# Side-chain swaps in a minibinder against succinate dehydrogenase assembly factor 1

The starting design is a 67-residue minibinder that lays its second and third helices and adjoining loops against mitochondrial succinate dehydrogenase assembly factor 1 from Cutaneotrichosporon. Every structure and outcome here is computed, and none is measured.

Target sequence: MARTGLQKEVIELYRQGVRNAMSKAPDQRQAFLIHLRYNFHHPPLTSRDFTAVEFQIRKFRRTLEMLSQPSTQRIGLSQDMRDWWANEVERAHARATITEMKKAKAASS

Starting binder sequence: MKKLSKKELIKLIEKIIKEYLKENGIDDFSEEEIKIIAEFLAEQVIKNGPPSVYVAKALVKIFFEFP

Here is the predicted structure of the unmutated complex.
């Protein structure tokens, strides 16, 4: 079952990305964390395409090595990254609103 | 459970993260890593609407979504 090994590798790279973001100035941590999540979602990965997942892991590892260099203290987020993250946050708020409405409805039975 | 301070929201999100990682069998994140993520997510919750436990849970899932 190759999925368990791939999941462990993805989690390890994610931990390294978080540690790298922790080394940056507080106002840059958000940019590095958003960049990190964007790279895990683009291209979208599926559990059925293990070759694509392995390829993305290799690309992400090289990107993280570059971002971890001491000279790299700031990054710019592309508009695509900003839009993607904003949309994900908005969807989380929308889901919460629906859940709250469902709970209010159930309470008034 | 009306208005959460930023500190209270951060603590709530830390708890949610720890529970999520435990449920998914992920034990490699340190407490400091979890704290940094929780601070980031708390700012996103506050910036983009009224904070709630459901928004926090949804953002944790998004942030820890692994293929």
């Amino acid at each position: 079952m190759a999925r368990t090994g791939l999941q462990k590798e993805v989690i390890e790279l994610y931990r390294q990305g978080v540690r790298n973001a922790m080394s940056k100035a507080p106002d840059q941590r958000q940019a590095f964390l958003i960049h990190l999540r964007y790279n895990f979602h683009h291209p979208p990965l599926t559990s059925r395409d293990f070759t694509a997942v392995e390829f993305q892991i290799r690309k992400f590892r090289r990107t993280l090595e570059m971002l971890s260099q001491p000279s790299t203290q700031r990054i710019g987020l592309s508009q695509d990254m900003r839009d993607w993250w904003a949309n994900e946050v908005e969807r989380a708020h929308a889901r919460a609103t629906i859940t709250e409405m469902k709970k209010a409805k159930a309470a008034s039975s | 459970m009306k208005k959460l301070s930023k500190k209270e929201l951060i603590k709530l999100i830390e708890k949610i993260i720890k529970e999520y990682l435990k449920e998914n069998g992920i034990d490699d994140f340190s407490e400091e890593e979890i704290k940094i993520i929780a601070e980031f997510l708390a700012e996103q919750v506050i910036k983009n609407g009224p904070p709630s436990v459901y928004v926090a849970k949804a953002l944790v899932k998004i942030f820890f979504e692994f293929p």

Binder Phe29, Glu33 and Phe66 meet the target helix bearing Tyr14, Arg15 and Arg19. From the binder's second helix, Phe40 reaches target Leu33, Ile34 and Trp85, while its third helix follows the target from Glu88 to Lys103. Each step starts from, and is compared with, the best design so far.

## Step 1: Phe29→Asn, Glu32→Asp, Glu33→Leu

With Asn29, Asp32 and Leu33 in the binder, the predicted effect is negative. No reliable pose emerges, so only the old contacts offer clues. Phe29 lies against target Arg15 and Val18, and Glu33 forms salt bridges with target Arg15 and Arg19. Removing both ring and charge plausibly costs more than shortening Glu32, which has no steady partner.

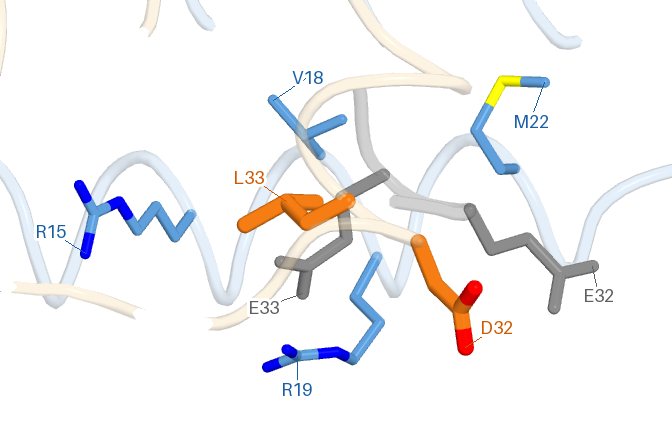
Glu33→Leu and Glu32→Asp near target Arg15 and Arg19, with old side chains gray, new ones orange and target residues blue. Each close-up shows one of several predicted models, with close polar atoms joined by dashes; the discussion ignores those that don't recur across predictions.

## Step 2: Ile26→Glu, Phe29→Met, Phe63→Leu

Introducing Glu26, Met29 and Leu63 leaves the prediction about level, and the starting design stays. Glu26 still touches target Ile11, and Met29 takes over the ring's contacts. Leu63 loses packing against target Tyr14 and Leu33 but keeps backbone hydrogen bonds to Tyr14 and Arg37, which need no aromatic side chain.

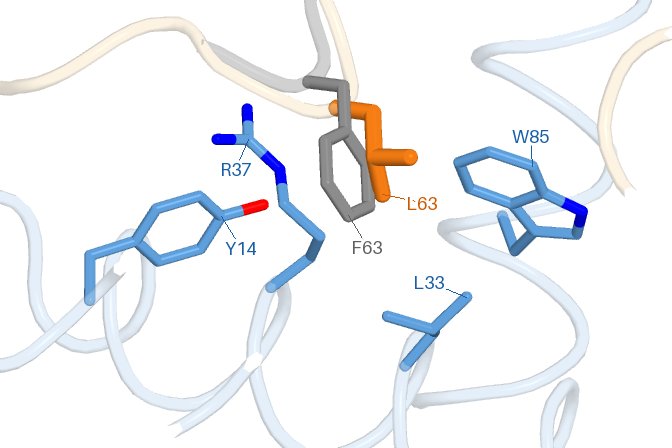
Phe63→Leu beside target Tyr14, Leu33 and Arg37.

## Step 3: Phe40→Val, Val55→Ser, Pro67→Val

Swapping in Val40, Ser55 and Val67 makes little predicted difference, and none is kept. Val40 holds target Gln30 and Leu33 but falls short of Ile34 and Trp85, while Ser55 and Val67 only graze the target. The contacts do not explain why this thinner packing is tolerated.

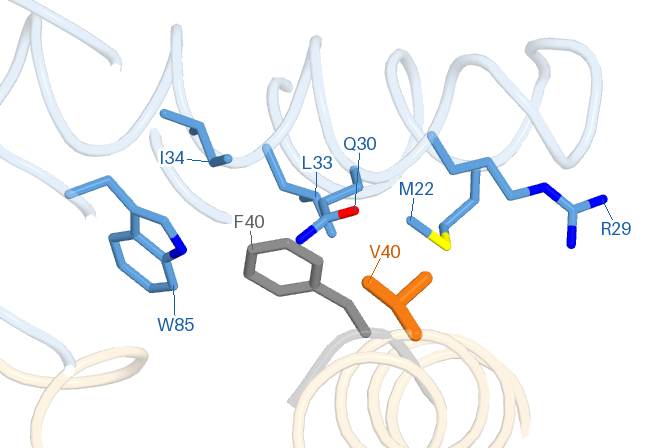
Phe40→Val among target Gln30, Leu33, Ile34 and Trp85.

## Step 4: Phe29→Arg, Ile37→Val, Phe63→Gln

Placing Arg29, Val37 and Gln63 in the binder is expected to hurt, and the pose becomes uncertain. The original residues supply nonpolar surface around target Tyr14, Arg15 and Val18. Polar or shorter replacements may cover it poorly, and the new arginine may repel target Arg15.

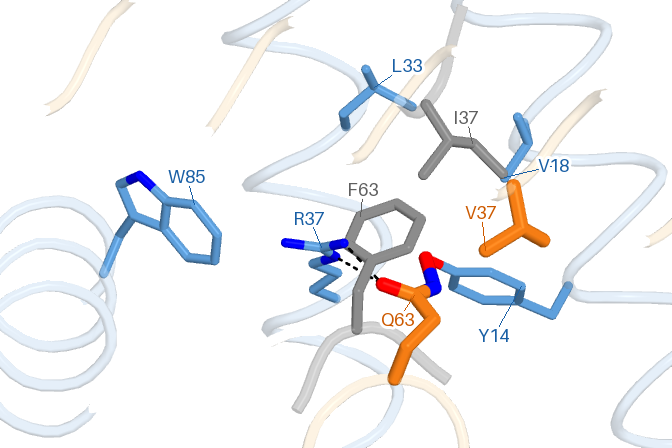
Phe63→Gln and Ile37→Val near target Tyr14, Val18 and Arg37.

## Step 5: Glu43→Lys, Ile62→Arg, Phe63→Leu

With Lys43, Arg62 and Leu63, the modelled interface deteriorates, and the binder cannot be placed reliably. Originally, Glu43 hydrogen-bonds to target Gln30, and Ile62 rests on target Glu88 and Ala92. Because Leu63 is tolerated in step 2, suspicion falls on the new positive charges, which may suit this arginine-rich surface poorly.

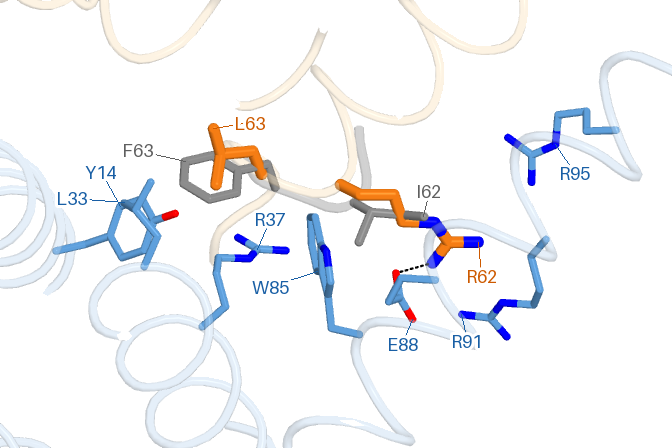
Ile62→Arg and Phe63→Leu amid target Arg37, Glu88, Arg91 and Arg95.

## Step 6: Glu32→Lys

Glu32→Lys is predicted to be roughly neutral and is not adopted. The glutamate has no steady contact here and the lysine merely brushes target Met22, consistent with a peripheral position.

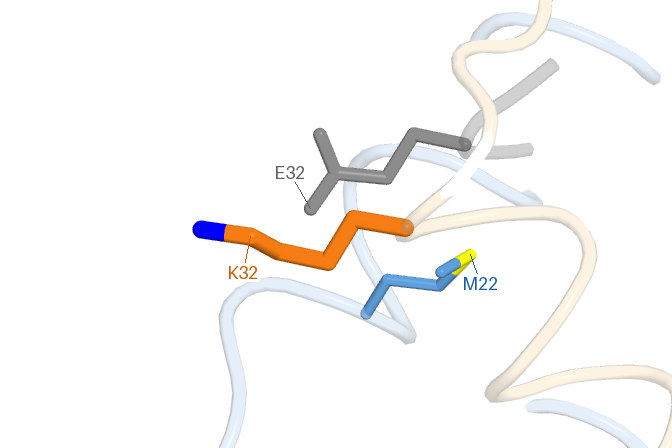
Glu32→Lys beside target Met22.

## Step 7: Ile36→Phe

Ile36→Phe is expected to enhance affinity greatly, giving the best design so far. Isoleucine at this second-helix position touches only target Met22, whereas phenylalanine also reaches target Val18, Ala21, Arg29 and Leu33. The ring appears to fill a largely nonpolar hollow between two helices.

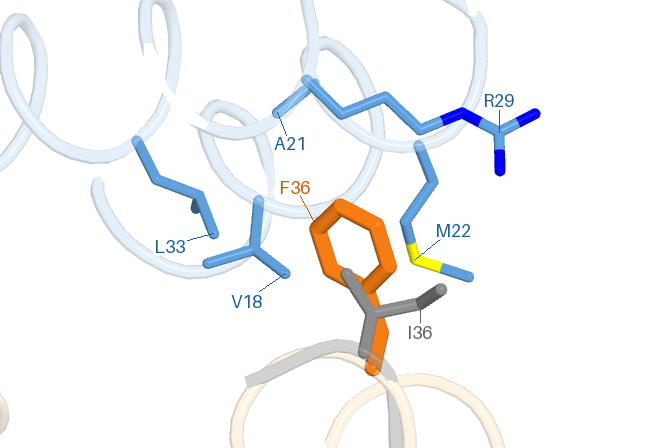
Ile36→Phe among target Val18, Ala21, Met22, Arg29 and Leu33.

## Step 8: Glu32→Met, Phe36→Leu, Glu43→Gly

Together, Met32, Leu36 and Gly43 have a negative predicted effect. Leu36 reaches only target Met22, apparently reopening the hollow. Met32 forfeits a salt bridge that Glu32 now makes with target Arg19, and Gly43 loses the bond to target Gln30, so the cost may be shared.

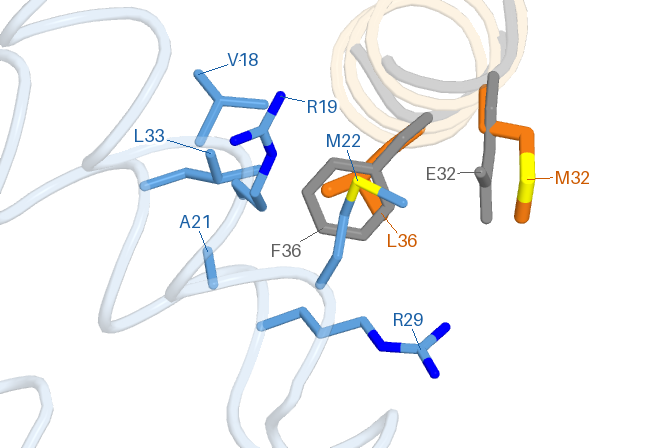
Phe36→Leu and Glu32→Met near target Arg19, Met22 and Leu33.

## Step 9: Asn48→Tyr, Ala58→Phe, Leu59→Met

The binder takes Tyr48, Phe58 and Met59, and the modelled interface improves, so all three carry forward. Tyr48 extends its position's contact from target Val89 to Ala86 and Glu90. Phe58 reaches beyond target Ala92 to Arg95 and Ala96, and Met59 adds target Trp85. The alanines of this target helix probably leave room for large side chains, though no single swap can be credited.

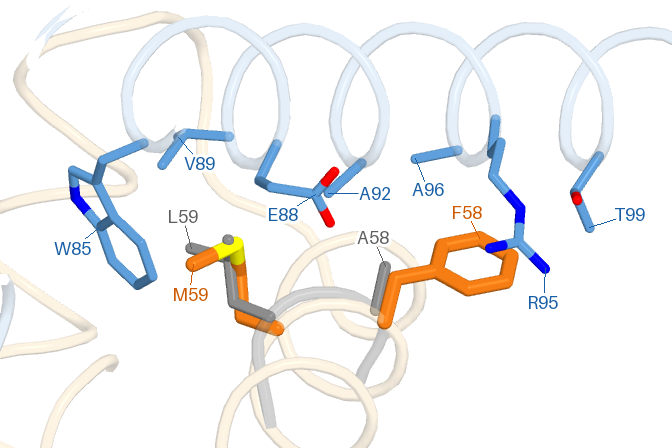
Leu59→Met and Ala58→Phe along target Trp85, Ala92, Arg95 and Ala96.

## Step 10: Tyr54→Ser

Tyr54→Ser leaves predicted affinity essentially unchanged, and tyrosine stays. Serine gives up packing against target Thr99, Glu100 and Lys103 but still touches Ala96. A new hydrogen bond to target Glu100 may compensate.

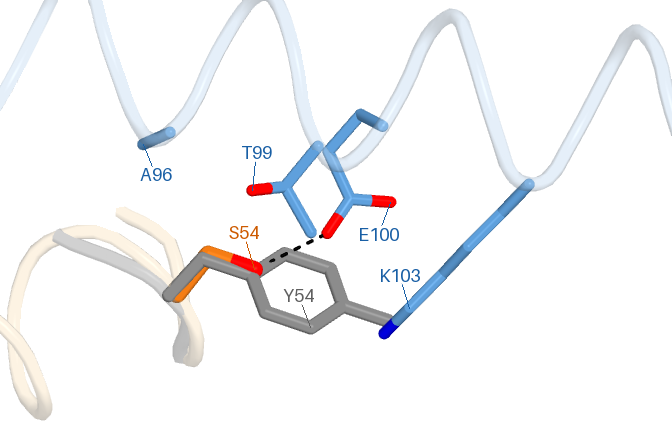
Tyr54→Ser facing target Ala96, Thr99, Glu100 and Lys103.

## Step 11: Ser52→Tyr, Val55→Phe, Met59→Leu

The combination of Tyr52, Phe55 and Leu59 has no clear predicted effect and is set aside. Tyr52 finds no steady partner, Phe55 gains target Val89, and Leu59 loses target Trp85. Gain and loss may cancel.

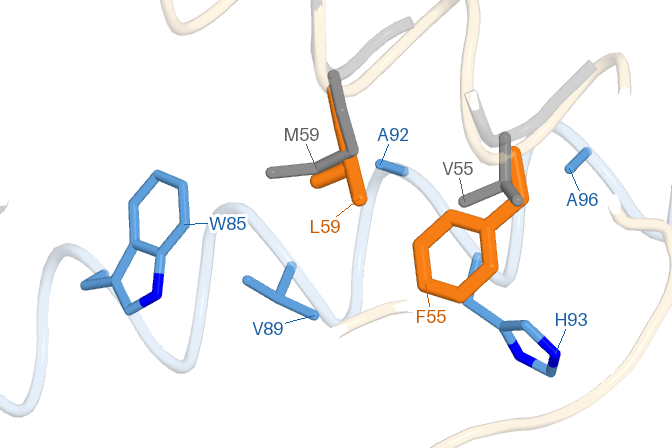
Val55→Phe and Met59→Leu near target Trp85, Val89 and His93.

## Step 12: Phe40→Leu, Lys47→Ile, Phe58→Trp

Swapping in Leu40, Ile47 and Trp58 is expected to reduce affinity. Leu40 loses target Ile34 and Trp85, Trp58 loses target Ala96, and position 47 has no steady contact either way. Step 3 tolerates similar losses at position 40, hinting that the bulkier ring at 58 fits poorly.

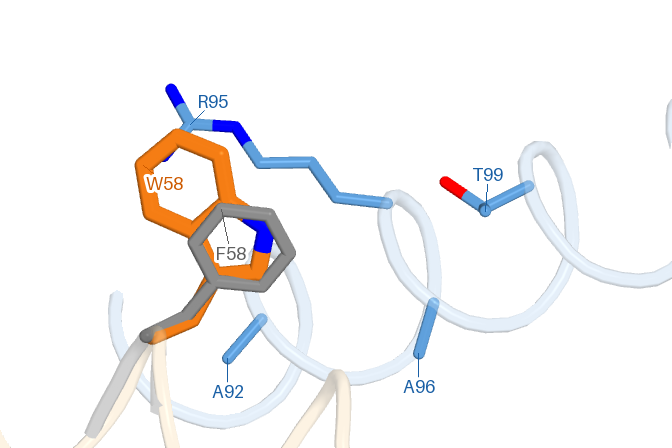
Phe58→Trp against target Ala92, Arg95 and Ala96.

## Step 13: Glu32→Leu

With Glu32→Leu, the prediction holds steady, and glutamate is retained. Leucine drops the salt bridge to target Arg19 and only skims Met22, suggesting that this bridge contributes little.

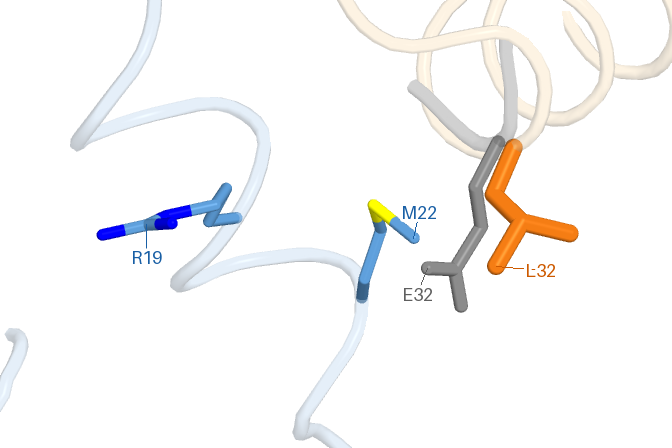
Glu32→Leu beside target Arg19 and Met22.

## Step 14: Glu43→Ser, Lys61→Glu, Glu65→Gln

For Ser43, Glu61 and Gln65, the predicted effect is positive, and they join the best design so far. Neither Glu43 nor Lys61 has a steady contact at this stage, whereas Ser43 hydrogen-bonds to target Gln30 and Glu61 forms a salt bridge with target Arg95. Gln65 preserves the backbone bond to target Arg37. The new polar pairings plausibly help, but their effects are not separated.

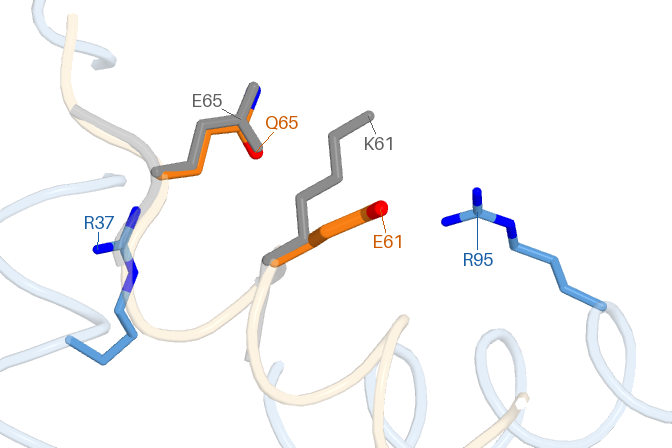
Glu65→Gln and Lys61→Glu with target Arg37 and Arg95.

## Step 15: Asp28→Phe, Tyr48→Met, Val55→Ile

Introducing Phe28, Met48 and Ile55 is expected to hurt. Phe28 removes a like charge near target Glu12 and adds packing, and Ile55 gains target Ala96. However, Met48 leaves target Ala86 and Val89, and binder Val45 and Gly49 lose their backbone hydrogen bonds to target His93. These losses seem to outweigh the gains.

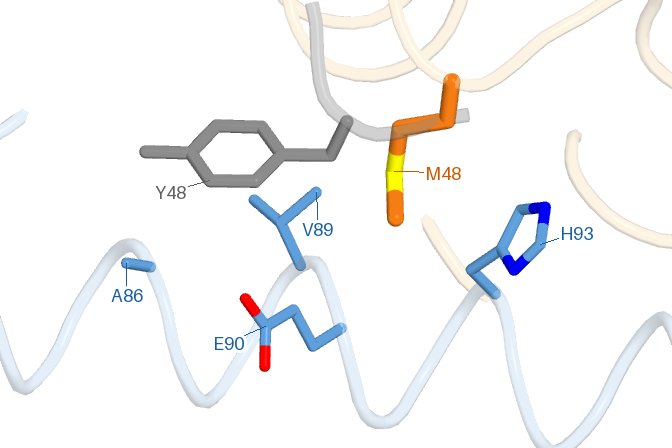
Tyr48→Met near target Ala86, Val89, Glu90 and His93.

## Step 16: Ser43→Trp, Phe58→Met, Phe66→Gln

With Trp43, Met58 and Gln66, the modelled interface deteriorates sharply. Gln66 abandons the nonpolar patch of target Val10, Ile11 and Tyr14 for the target's Phe40. Trp43 touches target Gln30 without the hydrogen bond, Met58 loses target Ala96, and binder Glu61 loses its salt bridge. Uncovering the patch is one likely cause among several.

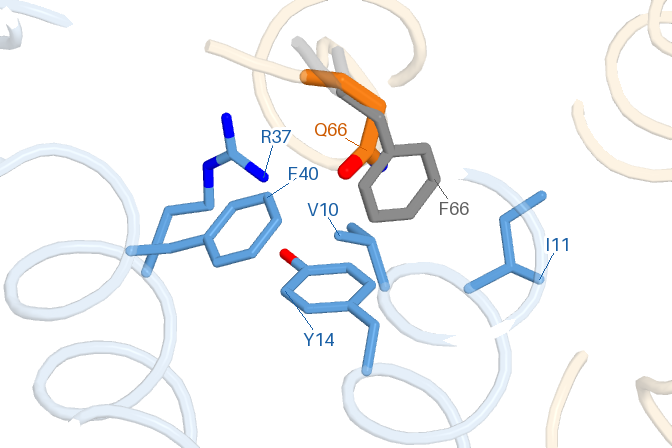
Phe66→Gln with target Val10, Ile11, Tyr14 and Phe40.

## Step 17: Gln44→Ile, Tyr48→Leu, Gln65→Trp

Together, Ile44, Leu48 and Trp65 are expected to reduce affinity greatly. Ile44 cannot make glutamine's hydrogen bonds to target Gln30 and Trp85, and Leu48 loses target Ala86 and Glu90, while Trp65 keeps the backbone bond to target Arg37. Binder Val45 and Gly49 again lose their bonds to target His93, suggesting that Tyr48 helps seat the end of the second helix.

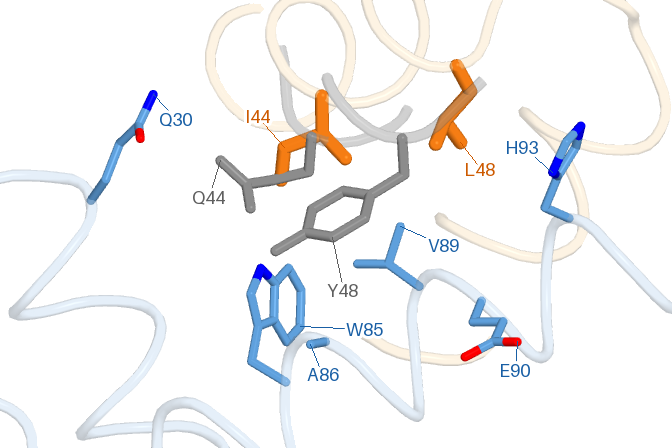
Tyr48→Leu and Gln44→Ile near target Gln30, Trp85, Val89 and His93.

## The resulting design

The overall best design comes from step 14 and carries Ile36→Phe, Glu43→Ser, Asn48→Tyr, Ala58→Phe, Leu59→Met, Lys61→Glu and Glu65→Gln. Its interface is modelled with confidence and improves greatly on the start.

Final binder sequence: MKKLSKKELIKLIEKIIKEYLKENGIDDFSEEEIKFIAEFLASQVIKYGPPSVYVAKFMVEIFFQFP

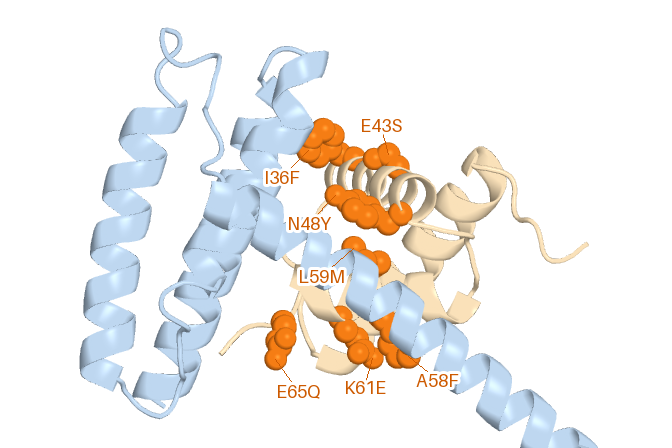
The whole complex, with the target pale blue, the binder pale orange and side chains that differ from the start as orange spheres.

## What this target wants from a binder

The predictions most clearly favor phenylalanine at binder position 36, reaching between target Val18, Met22 and Leu33. Along the target helix from Trp85 to Ala96, they favor Tyr48, Phe58 and Met59 as a group. They also favor a set including a small hydrogen-bonding residue at 43 and an acid at 61, facing target Gln30 and Arg95 respectively.

Combined swaps suggest keeping nonpolar side chains at binder positions 29, 62, 63 and 66, an acid at 33 and glutamine at 44, while positions 32 and 54 appear permissive. The predictions disfavor combinations that put polar residues on the patch around target Tyr14, bring positive charge near the target's arginines, or replace the rings at binder positions 36, 48 and 58 with nonaromatic side chains.